Mutating a minibinder against a 16S rRNA methyltransferase

The target is 16S rRNA (guanine(966)-N(2))-methyltransferase from a hydrothermal vent metagenome.

Target sequence: MRVVGGRVRGRRLTPFKASGIRPTSDQVREAIFNVLNQGYAGAAVLDIFAGTGAMGIEALSRGASSATFVDNSRGAVAVIKKNLTLCGFEEEGRILNKDALEALACFKAARAAPAARAARFDLIFIDAPYNKTALTEETLRLAAGSGLLGSEGRIVCEVSKKNPIESLPEGLTIIKEKTYGDTLIYFIEAEK

Starting binder: DEDRIDIYLEAAIFLWVFLDIRFRRRGLAGSPEFKEFRKAFDAYEELADKNKSSSSEDRKRAKKLYEYILSLAEALFEALSQ

A model of the two together, with the target as the first chain:
Amino acid sequence: MRVVGGRVRGRRLTPFKASGIRPTSDQVREAIFNVLNQGYAGAAVLDIFAGTGAMGIEALSRGASSATFVDNSRGAVAVIKKNLTLCGFEEEGRILNKDALEALACFKAARAAPAARAARFDLIFIDAPYNKTALTEETLRLAAGSGLLGSEGRIVCEVSKKNPIESLPEGLTIIKEKTYGDTLIYFIEAEK
Amino acid sequence: DEDRIDIYLEAAIFLWVFLDIRFRRRGLAGSPEFKEFRKAFDAYEELADKNKSSSSEDRKRAKKLYEYILSLAEALFEALSQ
């Protein structure tokens, strides 16, 4: 597993092994960022169900200003921390060892503060376990309902081709779908 | 009302994520103000990390740090909006 592009292209990432979890391949990650194109300079990134942190780290390598990684596994948190160090992104990366839905609720609550209200994420990655379509849809619903996505921001939602999302929450629209092997990627933005 | 102390114990971390976003967008990531917020957050993060027992003294301290961080952030971004 390697960083595919940007300023630390070729840097090896420490894998995270969990039973029944398949990491996004380097080829799929490259294809995702090709669709996202450029323009991540200054972007704020949220990587939900972060695993190894490969998605958020790729964004940092390609010019994102910050990435927040959410994972409820202490093993994943340790791997993400190691990978941020390996890439020299310790100051740009923030790791939250927390359940994804709880983290989104906490973000919503923190936005009540006037000083936080203008802050938005430009890029949100969602890669819930493949057999948990309801969790993916609830994560999307909370992200949309919490006002976390900037008006020009994108959500990249990864699912198994066998378990596509069945409903998209109000306020979001799918602008592109791509299939890469057994992986289905939704590119989503806020309705205008 | 739910236990607002538990909400404050976690809210500081999530508030910091948003403040970090705003500082970086303003080009202020190297500023004295950013360093001051970083110090306050590091103190809170250390307290939360050490607090496996969640003692009431540690919760009280965490709430005070959260309120301090919030007050400082609101004053700073209010002034920057002028």
């Amino acid at each position: 597993m390697r960083v595919v592009g940007g300023r630390v292209r070729g840097r090896r990432l420490t894998p995270f092994k969990a039973s029944g979890i398949r990491p996004t391949s380097d080829q799929v990650r490259e294809a995702i960022f090709n669709v996202l194109n450029q323009g991540y300079a200054g972007a704020a990134v949220l990587d939900i169900f972060a695993g190894t942190g490969a998605m958020g780290i790729e964004a940092l390598s390609r010019g994102a200003s910050s990435a927040t990684f959410v994972d409820n596994s202490r093993g994943a948190v340790a791997v993400i921390k190691k990978n941020l160090t390996l890439c020299g992104f310790e100051e740009e990366g923030r790791i939250l060892n927390k359940d994804a839905l709880e983290a989104l609720a906490c973000f919503k609550a923190a936005r009540a503060a006037p000083a936080a209200r203008a802050a938005r994420f430009d890029l949100i990655f969602i890669d819930a376990p493949y057999n948990k379509t309801a969790l993916t849809e609830e994560t999307l619903r909370l992200a949309a309902g919490s006002g976390l996505l900037g008006s020009e921001g994108r959500i990249v939602c990864e699912v198994s081709k066998k378990n596509p999302i069945e409903s998209l929450p109000e306020g979001l629209t799918i602008i592109k779908e791509k299939t890469y092997g057994d992986t289905l990627i939704y590119f989503i933005e806020a309705e205008k | 009302d739910e236990d607002r102390i538990d909400i404050y114990l976690e809210a500081a971390i999530f508030l910091w994520v948003f403040l970090d976003i705003r500082f970086r967008r303003r080009g202020l990531a190297g500023s004295p103000e950013f360093k001051e917020f970083r110090k306050a957050f590091d103190a809170y993060e250390e307290l939360a990390d050490k607090n496996k027992s969640s003692s009431s003294e540690d919760r009280k301290r965490a709430k005070k740090l959260y309120e301090y961080i919030l007050s400082l952030a609101e004053a700073l971004f209010e002034a920057l909006s002028q």

All structures and binding outcomes here are computer predictions, not measurements.

1. Does binding go down when the binder changes R to K at position 24 and F to H at position 77? Yes, it is predicted to fall. In helix 1, R24 hydrogen-bonds to the backbone of target S65 and E91, while the shorter lysine keeps only the E91 bond. In helix 3, H77 gains packing against target P114 and A115, so the loss may lie at position 24. The starting binder remains the parent sequence.

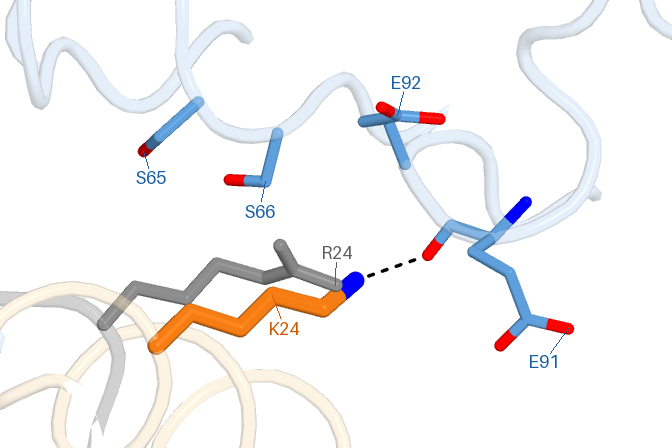
R to K at position 24 near target S65, S66, E91 and E92, with the old side chain gray, the new one orange and target residues blue. The close-ups each come from a single predicted structure, whose polar contacts are dashed; only those that persist from model to model count as bonds in the text.

2. Should L to R at position 19 and R to E at position 25 be carried forward? No, they seem to undermine predicted binding badly, and no reliable bound structure emerges. Binder L19 rests on target A115, while binder R25 forms a salt bridge with target D122 and a hydrogen bond to the backbone of target R120. The mutations put a charge at a nonpolar contact and an acid beside an acid, and either could be costly.

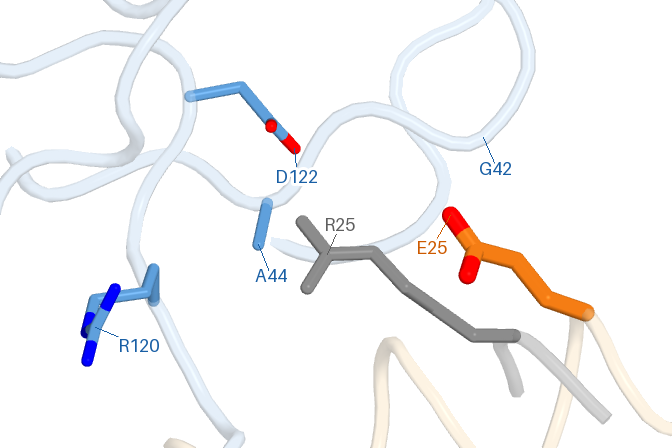
R to E at position 25, overlaid on the parent's pose near target R120 and D122.

3. Are R to I at position 25 and R to S at position 38 likely to hurt the interaction? Yes, severely, by prediction, and the binder cannot be placed with confidence. Isoleucine can make neither of R25's polar contacts. Binder R38, in helix 2, sits near the like-charged target R94, so removing it looks harmless, and suspicion falls on position 25.

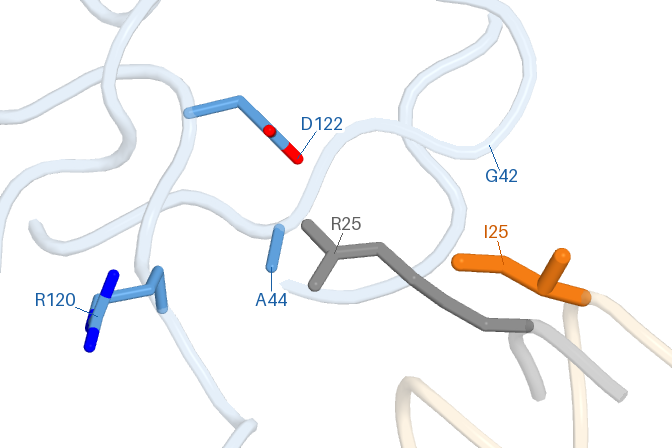
R to I at position 25, overlaid on the parent's pose near target R120 and D122.

4. In what direction, if any, do L to M at position 19 and E to R at position 45 move binding? Downward, in the model. Methionine touches target A115 just as leucine does. In helix 2, however, E45 loses its salt bridge to target R94, and the arginine finds no stable partner. Binder D20 pairs with R94 instead, but the charge reversal remains the likelier cause.

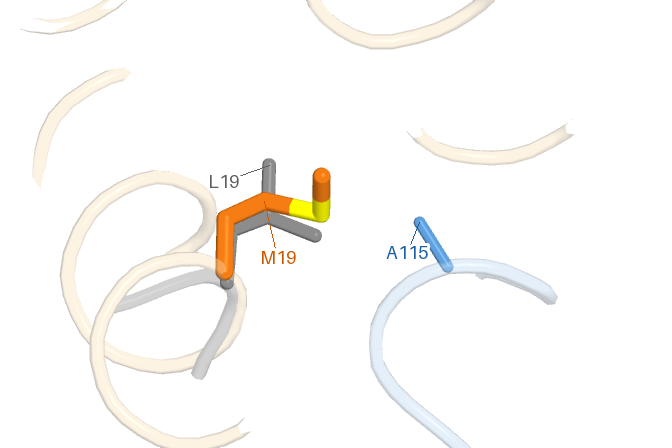
L to M at position 19, beside target A115.

5. Do F to Q at position 14 and E to D at position 74 strengthen or weaken the complex? They are predicted to weaken it greatly, leaving its geometry uncertain. Binder F14 lies against target L96, K98, A103, C106 and F107, a mostly nonpolar patch that probably suits a ring better than a polar amide. Binder E74 only grazes the target.

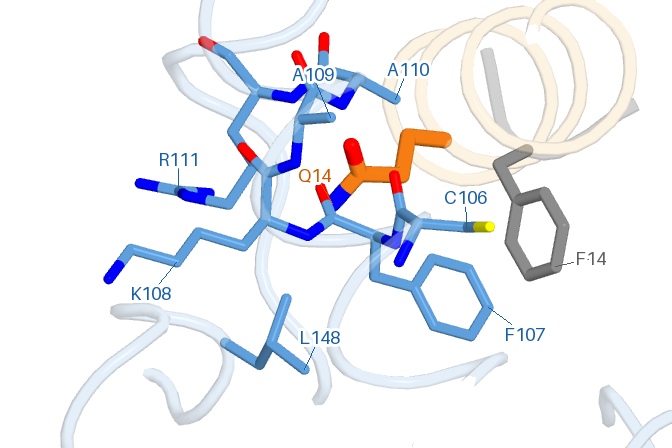
F to Q at position 14, overlaid on the parent's pose near target C106, F107 and A110.

6. Is the variant with A to M at position 11 and F to V at position 41 worse at binding than the parent sequence? No, it is predicted to be better, and it becomes the new parent. Binder A11 makes no lasting contact, whereas the longer methionine reaches target C106 and A109. Valine largely gives up F41's packing on target R94. The added nonpolar contact is a plausible source of the gain, though the two mutations are not separated.

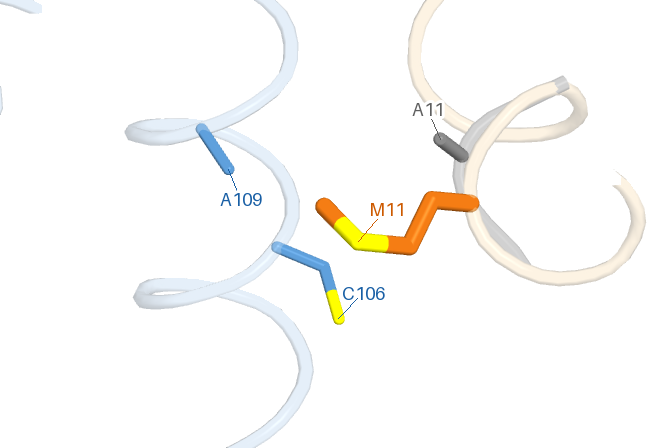
A to M at position 11, beside target C106 and A109.

7. After F to S at position 18 and R to K at position 25, does binding drop? Yes, the predicted drop is large, with no dependable placement of the binder. Its F18 fills a pocket lined by target F107, A110, R111, A116, A119, F121 and L148, which serine would leave mostly empty. Lysine keeps R25's charge but has less reach, so both mutations may contribute.

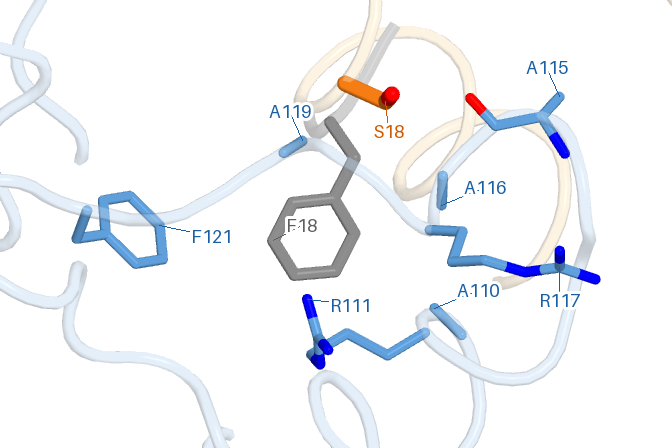
F to S at position 18, overlaid on the parent's pose near target A110, A116, A119 and F121.

8. Do F to Y at position 14 and E to L at position 33 deserve a place in the next round? Yes, they seem to boost predicted binding, and both join the parent sequence. Tyrosine keeps the ring contacts with target L96, A103, C106 and F107, dropping the one with K98. Position 33, in helix 2, has no stable target contact either way. Meanwhile binder R38 gains hydrogen bonds to the backbone of target E91 and G93. These may explain the gain, but it is unclear which mutation brings them about.

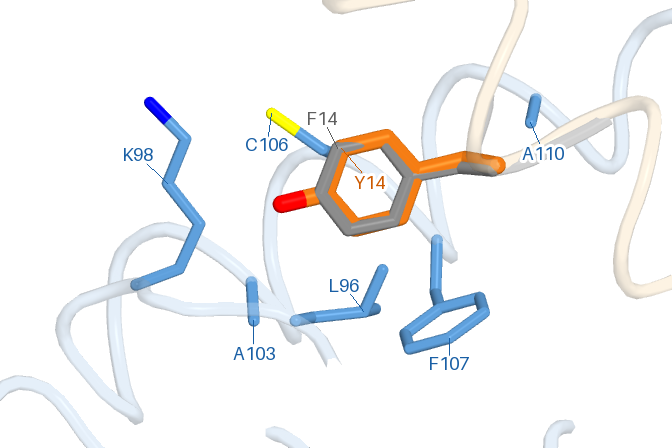
F to Y at position 14, among target L96, K98, A103, C106 and F107.

9. Would F to M at position 18 and D to E at position 49 harm the interaction? Yes, heavy damage is predicted. Methionine stays in F18's pocket but loses target A110, and a flexible chain may fill the space less well than a flat ring. Position 49, in helix 2, goes from brushing target R74 to no stable contact. Binder R38 also loses its bond to target G93.

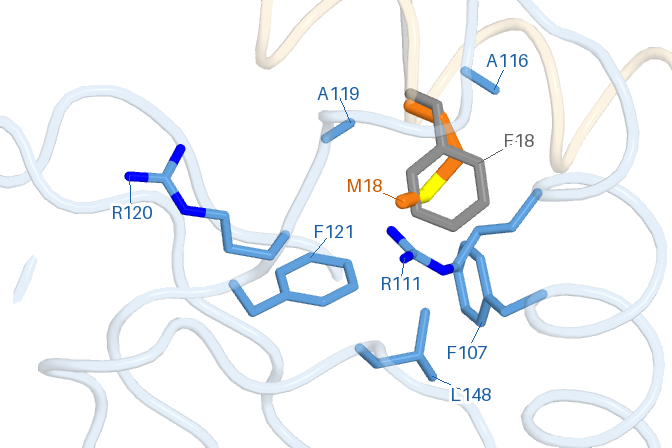
F to M at position 18, among target F107, R111, A116, A119 and L148.

10. Which way, if at all, do E to A at position 10 and L to V at position 15 shift binding? Predicted binding stays about level, and the parent sequence is kept. Alanine gives up E10's salt bridge to target K98, but also its closeness to the like-charged target E102. Valine sits against target A110 and A113, which leucine only skims. Either these changes matter little or they cancel.

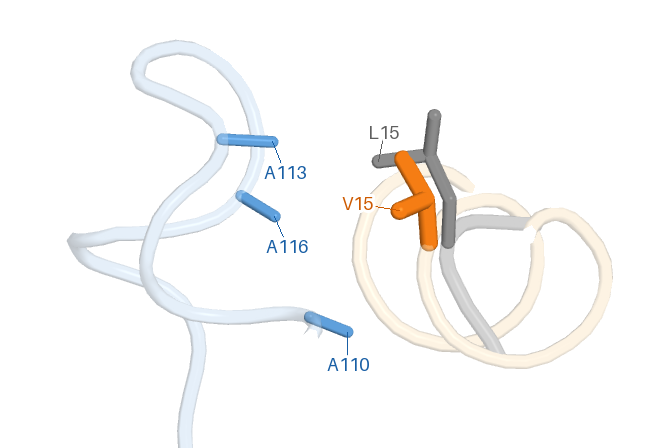
L to V at position 15, beside target A110, A113 and A116.

11. Do E to Q at position 45 and F to V at position 77 tighten or loosen the complex? They tighten it in the model, and this variant becomes the parent sequence. Glutamine trades E45's salt bridge for hydrogen bonds to target R94 and the backbone of target I95, as an amide can both donate and accept. Binder D42 now supplies a salt bridge to R94, which may make the trade affordable. Valine gives up F77's contact with target A115, and its share in the outcome is unknown.

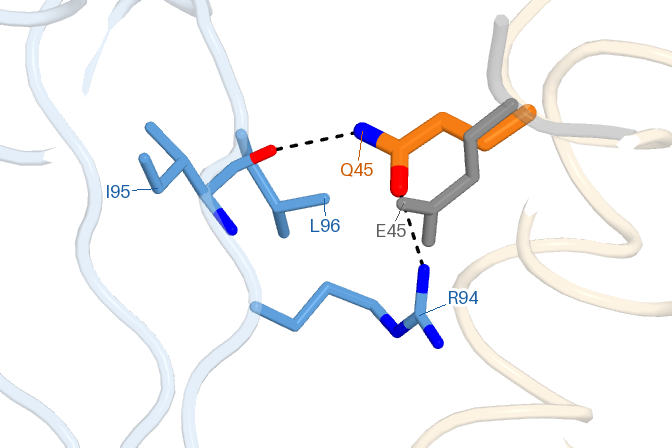
E to Q at position 45, beside target R94, I95 and L96.

12. Does the variant with W to Y at position 16 and D to E at position 49 bind less well than the parent sequence? Yes, it is predicted to be worse. Tyrosine leans on target R94, which the parent's tryptophan does not steadily touch, and position 49 stays free of the target. Binder F18 loses target F121 while binder V17 gains it. These contacts do not clearly explain the decline.

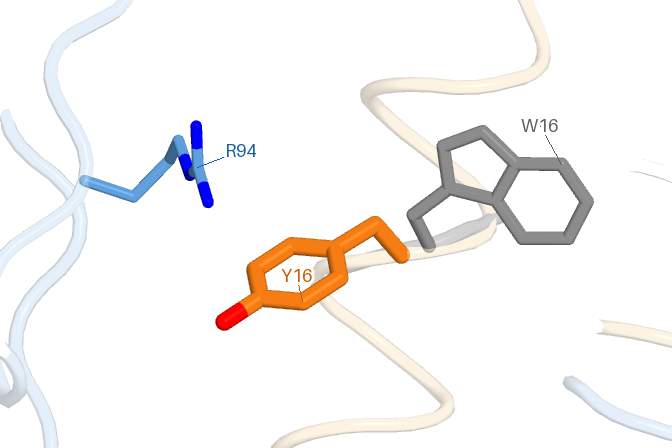
W to Y at position 16, beside target R94.

13. With D to F at position 20 and D to E at position 49, does binding decline? Yes, steeply, according to the prediction. Binder D20 hardly meets target S66, whereas phenylalanine presses on target S66 and E92. Binder R24 and R38 both lose their bonds to the backbone of target E91, and binder Q45 loses its bond to target I95. The ring may crowd this polar edge, although E49, still without contact, also appears in the losses of steps 9 and 12.

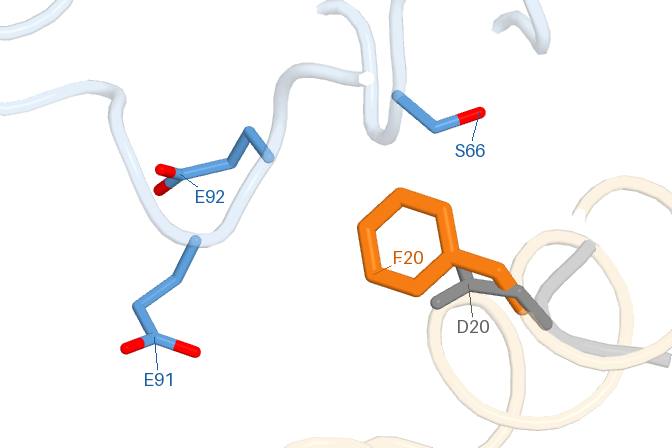
D to F at position 20, beside target S66, E91 and E92.

14. Should V to E at position 41 and Q to R at position 45 be kept? No, they appear to cut predicted binding sharply. E41 gains a salt bridge with target R94, and R45 keeps the backbone bond to target I95. But R45 also brings a positive charge next to R94, and binder F18 and L19 lose contact with target F121 and A115, respectively. Together with step 4, this suggests that arginine is a poor fit at position 45.

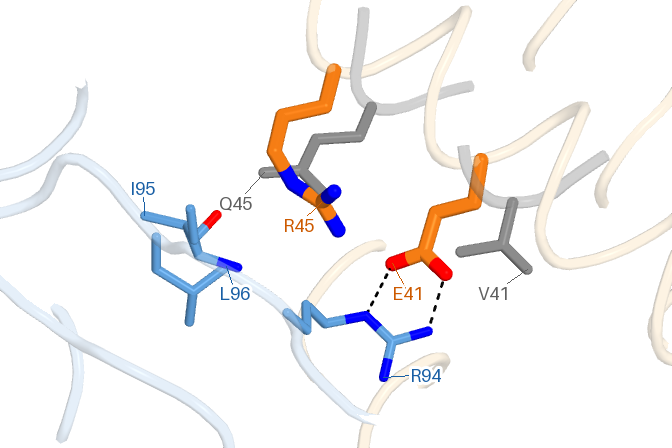
Q to R at position 45 and V to E at position 41, beside target R94, I95 and L96.

15. Are F to M at position 18 and D to F at position 20 likely to set the interaction back? Yes, the model puts it far behind. The binder shifts, leaving M18 touching only target A115 and A119, and F20 on target E92. Binder Y14 comes away from target L96, A103 and C106. Both aromatic anchors are disturbed, which probably accounts for the size of the loss.

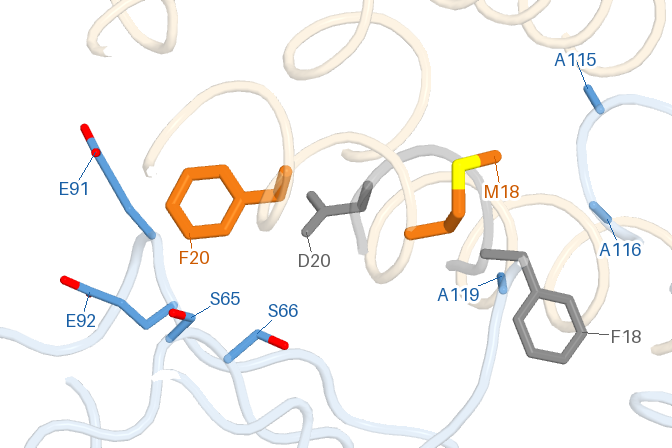
F to M at position 18 and D to F at position 20, with target S66, E92, A115 and A119.

16. Where do M to I at position 11 and R to K at position 24 take binding? Downward, by prediction. The branched isoleucine contacts target A109 in place of methionine's C106. As in step 1, lysine keeps the backbone bond to target E91 and loses the one to target S65. The repeat suggests that arginine's forked tip is useful for bridging the two.

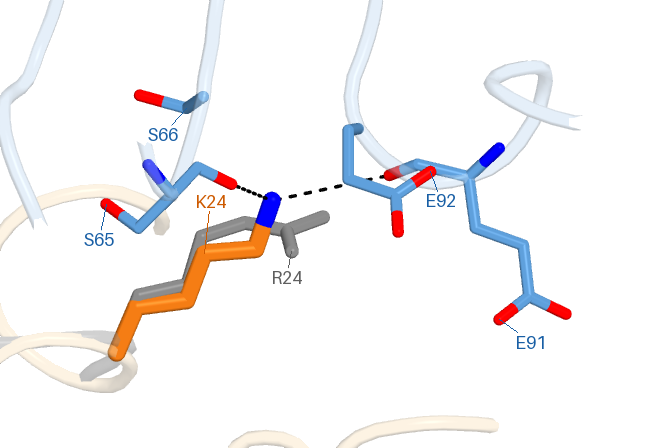
R to K at position 24, beside target S65, S66, E91 and E92.

17. Do L to V at position 15 and R to M at position 38 make the complex stronger or weaker? Weaker, in the model. Valine again settles on target A110 and A113, as in the level result of step 10. Methionine cannot replace R38's hydrogen bonds to the backbone of target E90, E91 and G93. That is the likelier cause, and it suggests these bonds outweigh the nearby charge of target R94.

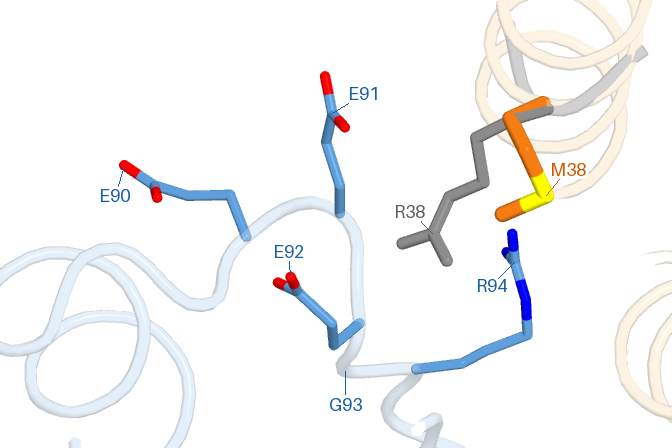
R to M at position 38, beside target E90, E91, G93 and R94.

The best design comes from step 11 and carries M11, Y14, L33, V41, Q45 and V77. It is predicted to bind far better than the starting binder, with a confidently modelled interface.

Final binder: DEDRIDIYLEMAIYLWVFLDIRFRRRGLAGSPLFKEFRKAVDAYQELADKNKSSSSEDRKRAKKLYEYILSLAEALVEALSQ

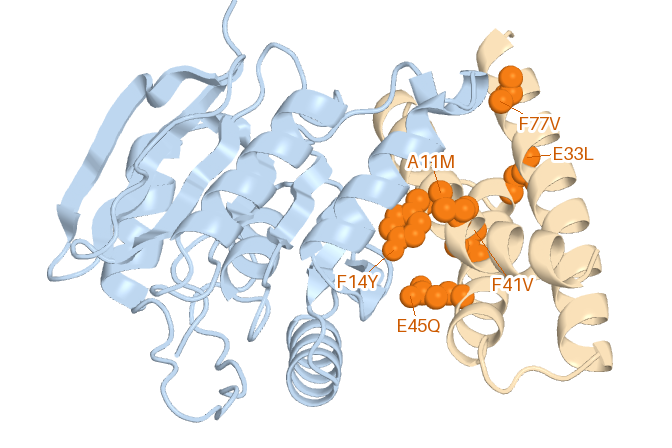
The whole final complex, with the target pale blue, the binder pale orange and side chains that differ from the start as orange spheres.

For this target, the predictions favor a nonpolar face on binder helix 1, anchored by two rings. F18 fills the pocket around target F107 and F121, and Y14 (or phenylalanine) covers target L96, A103 and C106. Binder M11, V17, L19 and I21 extend that face.

Around it, they favor arginines that bond to the target's backbone: binder R24 to S65 and E91, binder R25 to R120 (with a salt bridge to D122), and binder R38 to E90, E91 and G93. Target R94 is well served by an acid at binder position 42 and an amide at position 45, while the binder's E10 salt bridge appears dispensable.

The predictions disfavor losing either ring, replacing those arginines even with lysine, and putting a bulky ring at binder position 20, arginine at 45 or glutamate at 49. Because every step pairs two mutations, each of these single-position lessons is an inference.